# Minibinder against the PKD domain-containing protein from Methanosarcina

The target is a PKD domain-containing protein from Methanosarcina; the sequence below may be one domain of it. Every structure, contact and change in binding described here is computed, not measured in a laboratory.

Target sequence: MIKNAAGSNTKTIKNYITVNAAPTKPVAAFSAKPASGKVPLKVQFTDKSTGSPISWKWSFGDGRYSTVKNPAHTYSKAGKYTVSLTVKNAKGSNTKTMAGYITVSKK

Starting minibinder, the first parent sequence: NNLVERMVDNFVDRVLELAKKGLLDEESVEIIVDIMIEIITLLGKNGVSPEVIEKVEKKFRDALQKIAKIMAKSSSHQ

Round 1. The substitution is A72E, on helix 3 of the binder. In the parent sequence, Ala72 makes no steady contact with the target. Predicted affinity increases, and the design carrying Glu72 becomes the new parent sequence. Glu72 itself only grazes target Val68, but binder Lys69, one turn earlier on the helix, now rests against that same valine. The extra Lys69 contact may contribute to the gain, though these light contacts do not fully explain it.

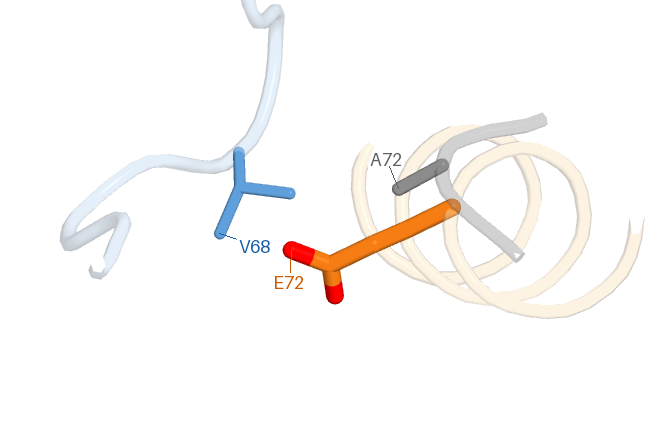
Substitution A72E beside target Val68, with the old side chain in gray, the new one in orange and the target's residues in blue. Throughout, dashed lines are the polar contacts of just the one model drawn; the discussion ignores those that don't recur across predictions.

Round 2. Three substitutions arrive together: D34Y on helix 2, and R61V and E72S on helix 3. Binder Asp34 forms a salt bridge with target Lys88. Arg61 lies against target Trp56 and its side chain hydrogen-bonds to the backbone of target Pro53, while Glu72 lightly touches target Val68. The set is predicted to be strongly deleterious, so the parent sequence stays. The model settles on no reliable pose, leaving no new contacts to read. A likely factor is lost polarity and charge, since tyrosine cannot replace aspartate's negative charge and valine cannot form arginine's hydrogen bond. The three effects cannot be separated.

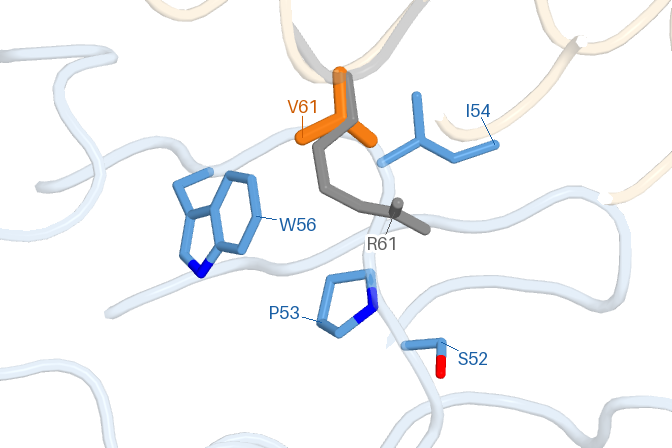
Substitution R61V, laid onto the earlier design's pose, near target Ser52, Pro53, Ile54 and Trp56.

Round 3. This round pairs V33H on helix 2 with L64F on helix 3. In the parent sequence, Val33 sits against target Ser55 and Leu64 against target Ile54, two neighboring residues on a strand. The pair ranks far lower, and the parent sequence is kept. No dependable placement of the binder emerges. Both new side chains are larger than the ones they replace, so crowding is a plausible cause, but the round does not show which substitution matters more.

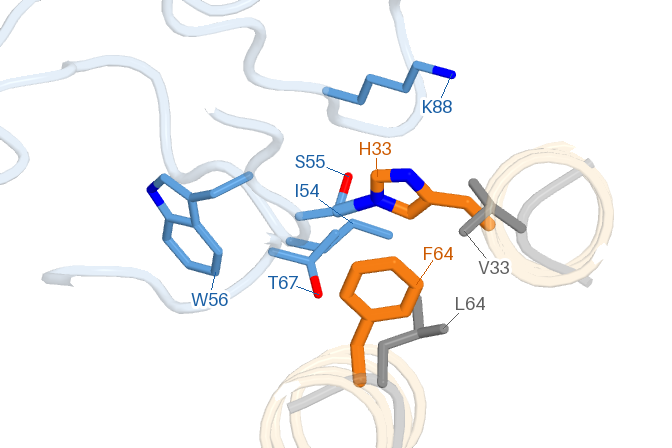
Substitutions V33H and L64F near target Ile54, Ser55, Trp56, Thr67 and Lys88.

Round 4. The substitutions are E26Y and I37K on helix 2, with E72R on helix 3. Glu26 makes slight contact with target Tyr65, Ile37 covers target Lys88, Asn89 and Ala90, and Glu72 grazes target Val68. Together they are predicted to diminish binding severely; the parent sequence does not change. The modelled complex has no trustworthy pose. Lys37 would bring a positive charge close to target Lys88, which probably repels it, although the other two substitutions may share the blame.

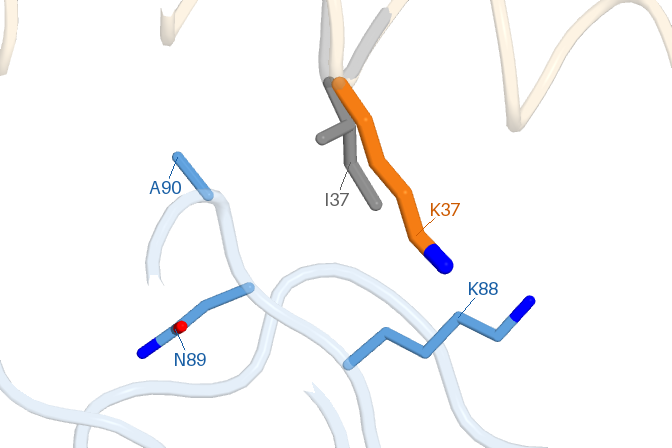
Substitution I37K, laid onto the earlier design's pose, near target Lys88, Asn89 and Ala90.

Round 5. A single substitution, I37A, is tried on helix 2. Ile37 is the residue that covers target Lys88, Asn89 and Ala90. Predicted affinity decreases sharply, and the parent sequence remains in place. Again the prediction offers no pose to rely on. Because nothing else differs, the loss belongs to this position. Alanine is nonpolar too, but much smaller, so the missing hydrophobic bulk is the probable reason.

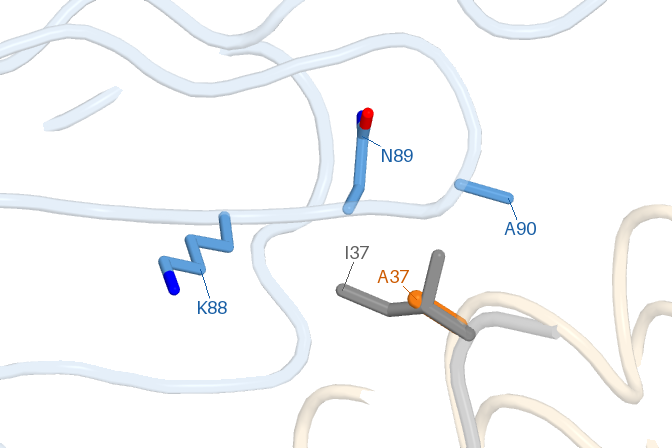
Substitution I37A, laid onto the earlier design's pose, near target Lys88, Asn89 and Ala90.

Round 6. Two helix 3 substitutions, R61K and K69R, both keep a positive charge. Arg61 holds the backbone of target Pro53 through a side-chain hydrogen bond and lies against target Trp56; Lys69 rests on target Val68. The modelled interaction gets weaker, clearly but less drastically than in round 5, and the parent sequence is retained. Lys61 now contacts target Ile54 and Trp56 without the hydrogen bond, Arg69 only brushes Val68, and binder Leu64 loses its contact with Ile54. The lost hydrogen bond may explain part of the decline, which the pair shares.

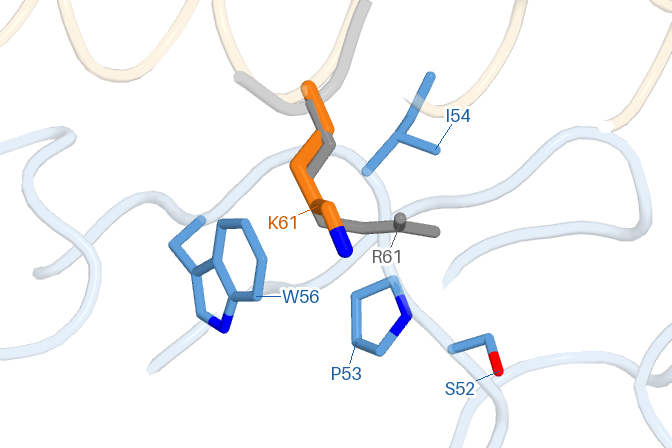
Substitution R61K near target Ser52, Pro53, Ile54 and Trp56.

Round 7. The substitutions are E26K on helix 2 and E57F and E72N on helix 3. All three glutamates touch the target only lightly: Glu26 at Tyr65, Glu57 at Ile54 and Glu72 at Val68. The combination is predicted to be highly deleterious and is not carried forward. There is no confident arrangement from which to read new contacts. The set strips three negative charges from the binder and adds a positive one, a poor trade, perhaps, against a surface that includes target Lys57 and Lys88. No single substitution can be held responsible.

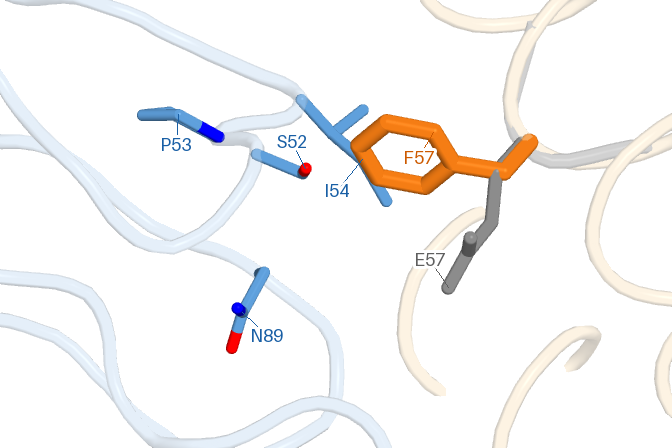
Substitution E57F, laid onto the earlier design's pose, near target Ser52, Pro53, Ile54 and Asn89.

Round 8. R61Q is tried alone on helix 3. As before, Arg61 bonds to the backbone of target Pro53 and lies against target Trp56. The variant ranks far lower, so the parent sequence stands. Curiously, Gln61 keeps the hydrogen bond and the Trp56 contact and even adds one with target Ile54, while binder Leu64 loses its own contact there. Those changes look too small to explain so large a drop. The loss of arginine's positive charge may matter, but the contacts do not prove it.

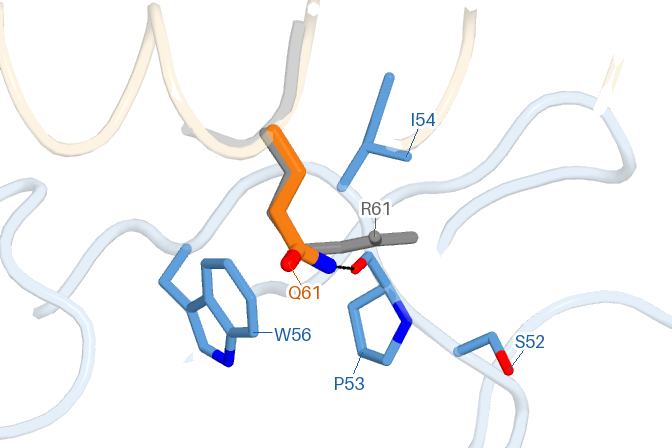
Substitution R61Q near target Ser52, Pro53, Ile54 and Trp56.

Round 9. Here D34E on helix 2 joins E57D and A68I on helix 3. Asp34 pairs with target Lys88, Glu57 grazes target Ile54, and Ala68 sits against target Thr67 and Val68. The trio is predicted to diminish binding greatly, leaving the parent sequence as it was. The model cannot place this variant with confidence. Since D34E and E57D both preserve negative charge, size is the likelier issue, perhaps most of all the added bulk of Ile68. That remains a guess while the three are tested together.

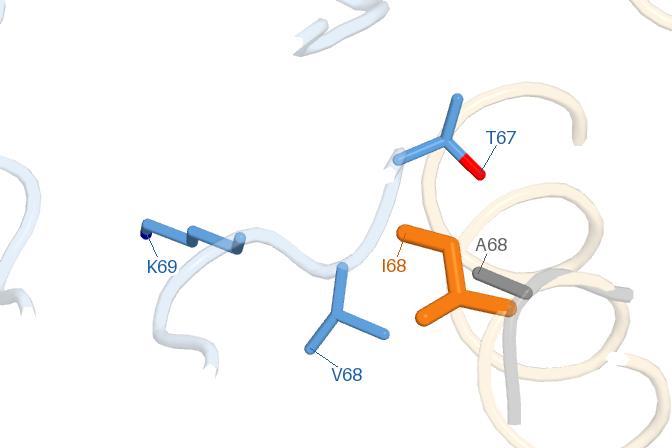
Substitution A68I, laid onto the earlier design's pose, near target Thr67, Val68 and Lys69.

Round 10. T41R on helix 2 is combined with K69R on helix 3. Thr41 has only a faint contact with target Ala90, and Lys69 rests on target Val68. The pair is predicted to boost binding, and both substitutions enter the parent sequence. Arg41 lies against Ala90 and its side chain hydrogen-bonds to that residue's backbone; Arg69 keeps the Val68 contact. The new hydrogen bond is a reasonable source of the gain, with K69R's share unresolved.

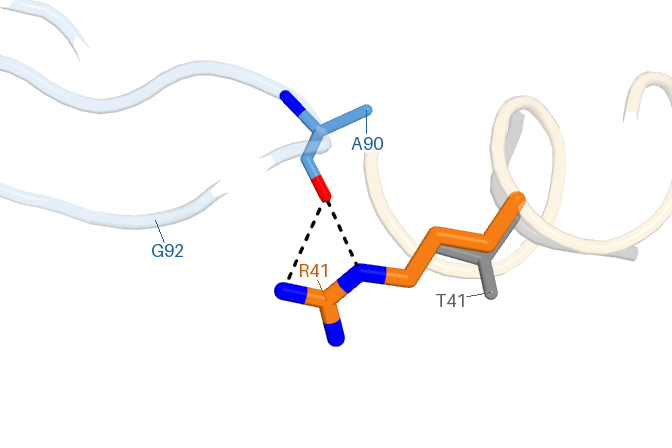
Substitution T41R near target Ala90 and Gly92.

Round 11. The substitutions are E30Q on helix 2 and Q65G on helix 3. Glu30 forms a salt bridge with target Lys57. Gln65 hydrogen-bonds through its side chain to the backbone of target Thr67 and Lys69, and also lies against Val68 and Lys69. Predicted affinity falls steeply, and the parent sequence holds. Gln30 still touches Lys57 but has no charge to pair with it, and Gly65 has no steady target contact. Binder Leu64 also leaves target Ile54, while Ile37 and Arg61 gain minor contacts. Removing a salt bridge and two hydrogen bonds together plausibly accounts for the loss.

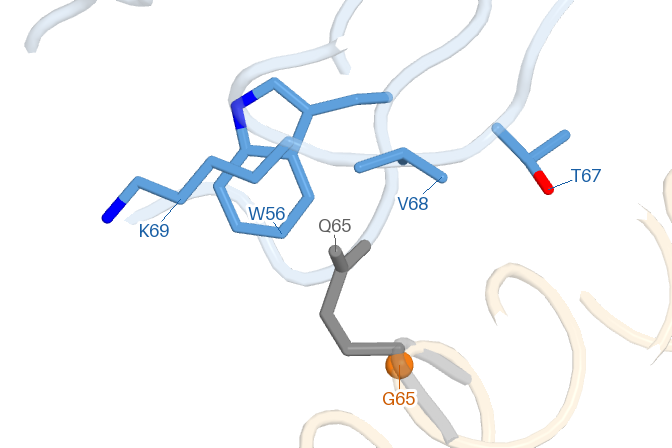
Substitution Q65G near target Trp56, Thr67, Val68 and Lys69.

Round 12. Neighboring residues on helix 3 change in F60W and R61Y. Phe60 lightly touches target Ile54; Arg61 makes its usual hydrogen bond to the backbone of target Pro53 and lies against target Trp56. The modelled interaction gets much weaker, and neither substitution is kept. No pose is reliable enough to describe. Tyrosine is aromatic but lacks arginine's positive charge, which may count here as in round 8; the larger Trp60 could also contribute.

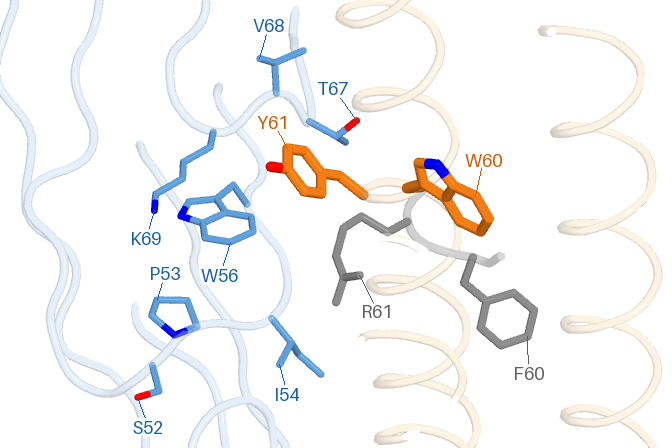
Substitutions F60W and R61Y near target Ser52, Pro53, Ile54, Trp56, Thr67, Val68 and Lys69.

Round 13. V33Q on helix 2 is tested with R61N and E72Y on helix 3. Val33 sits against target Ser55, Arg61 engages target Pro53 and Trp56, and Glu72 grazes target Val68 and Ala72. The set ranks far below the parent sequence, which is unchanged. The prediction does not commit to a binding arrangement. Asparagine is shorter than arginine and uncharged, so it probably cannot do the same job, but the other two substitutions cloud the picture.

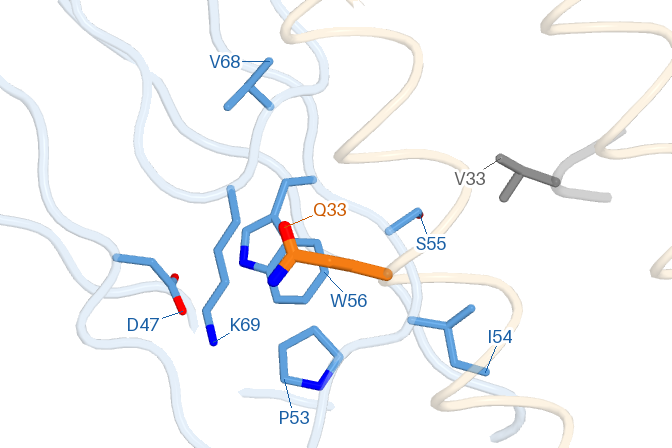
Substitution V33Q, laid onto the earlier design's pose, near target Asp47, Pro53, Ile54, Ser55, Trp56, Val68 and Lys69.

Round 14. Both substitutions, R61I and A68H, fall on helix 3. Arg61 holds target Pro53 and Trp56, and the small Ala68 sits against target Thr67 and Val68. Together they are predicted to be severely deleterious, and the parent sequence carries on. The modelled pose is too uncertain to yield contacts. Isoleucine offers neither charge nor a hydrogen bond, and histidine is bulkier than alanine; either could be at fault.

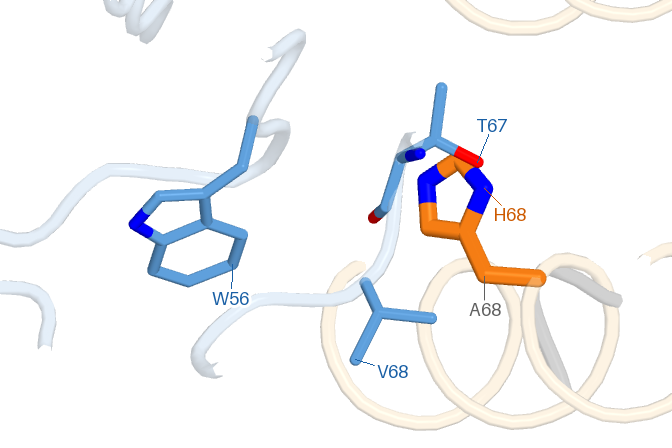
Substitution A68H, laid onto the earlier design's pose, near target Trp56, Thr67 and Val68.

Round 15. The substitutions are E26M and E30D on helix 2 and A63G on helix 3. Glu26 barely reaches target Tyr65, Glu30 forms its salt bridge with target Lys57, and Ala63 has no steady target contact. This set ranks higher, and all three substitutions join the parent sequence. Met26 now lies across target Lys57, Tyr65, Ser66 and Thr67. Asp30 preserves the salt bridge, Gly63 still touches nothing steadily, and binder Arg61 adds a contact with target Ile54. Methionine's long nonpolar side chain is the likeliest contributor, though the round does not isolate it.

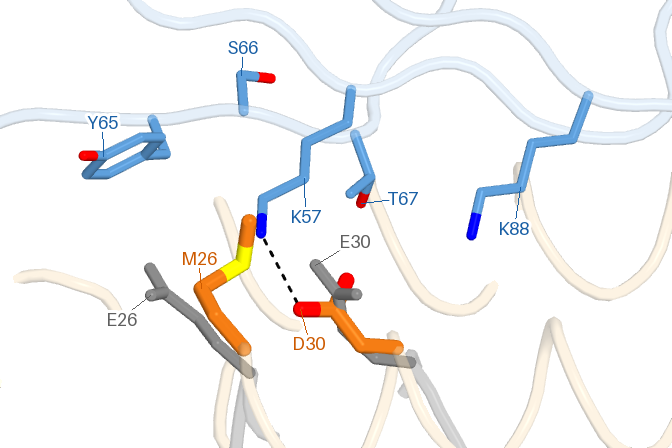
Substitutions E26M and E30D near target Lys57, Tyr65, Ser66, Thr67 and Lys88.

Round 16. I37R on helix 2 comes with F60L on helix 3. Ile37 covers target Asn89 and Ala90, and Phe60 lightly touches target Ile54. The pair is predicted to diminish binding drastically, so the parent sequence is unaltered. Once more, no binding pose is firm. Arginine puts a positive charge where a nonpolar side chain had been, with target Lys88 close by, which probably hurts; the effect of F60L is unknown.

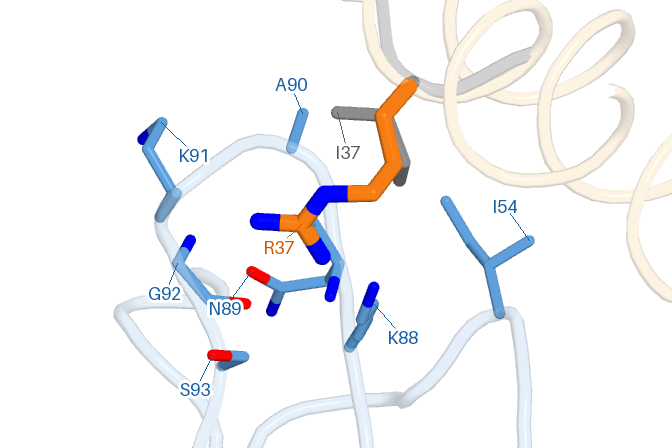
Substitution I37R, laid onto the earlier design's pose, near target Ile54, Lys88, Asn89, Ala90, Lys91, Gly92 and Ser93.

Round 17. M26L on helix 2 is joined by F60R and E72D on helix 3. Met26 lies across target Lys57, Tyr65, Ser66 and Thr67, Phe60 grazes target Ile54, and Glu72 grazes target Val68. Predicted affinity drops heavily, and the parent sequence survives intact. The model finds no convincing pose. M26L and E72D are mild changes in character, whereas F60R replaces an aromatic side chain with a charged one, making it the leading suspect but not a proven cause.

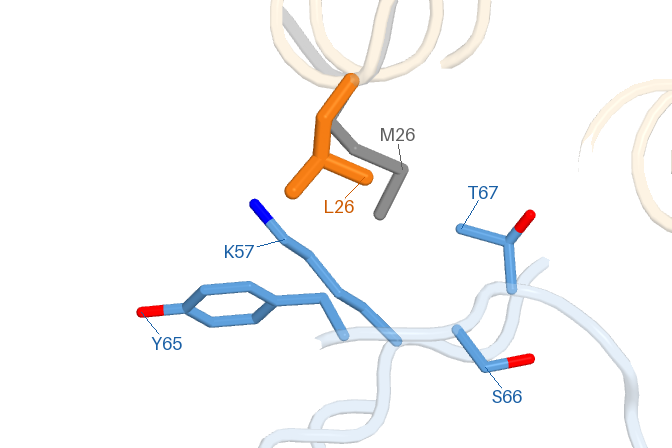
Substitution M26L, laid onto the earlier design's pose, near target Lys57, Tyr65, Ser66 and Thr67.

The best design overall is the one from round 15, and it is predicted to bind far better than the starting minibinder. It combines A72E, T41R, K69R, E26M, E30D and A63G.

Final design: NNLVERMVDNFVDRVLELAKKGLLDMESVDIIVDIMIEIIRLLGKNGVSPEVIEKVEKKFRDGLQKIARIMEKSSSHQ

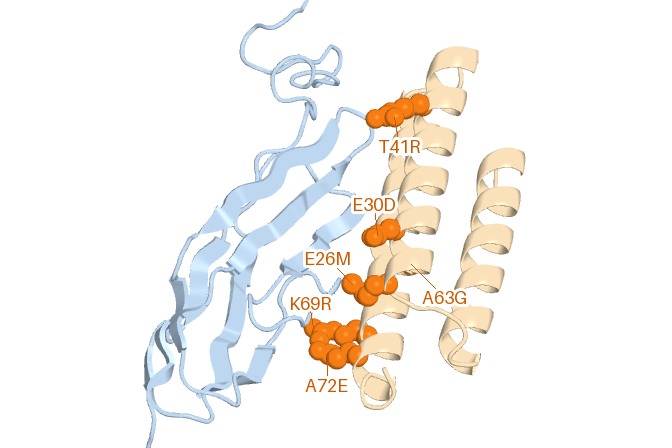
The whole final complex, with the target in pale blue, the binder in pale orange and the side chains that differ from the start as orange spheres.

What this target wants from a binder

The predictions favor a nonpolar core edged with well-placed charges. On helix 2, position 37 needs a bulky hydrophobic side chain against target Asn89 and Ala90: alanine alone is costly, and lysine and arginine appear only in failing combinations. Position 26 seems to suit methionine, and position 41 arginine, though both came with other substitutions. Acidic residues at 30 and 34 face target Lys57 and Lys88, and are worth keeping.

On helix 3, arginine at 61 is the safest choice. Glutamine alone is much worse, and every other replacement sits in a losing set. Gln65 appears valuable for its hydrogen bonds to the target's backbone, and a small alanine at 68 looks preferable to bulkier side chains. Glutamate at 72 helps on its own, while its replacements were tested only in company. Val33 and Leu64 are best left alone for now, as is Phe60.

The main things to avoid are positive charge near target Lys88, lost bulk at position 37, and changes to Arg61. Where substitutions were combined, these remain leads to test singly.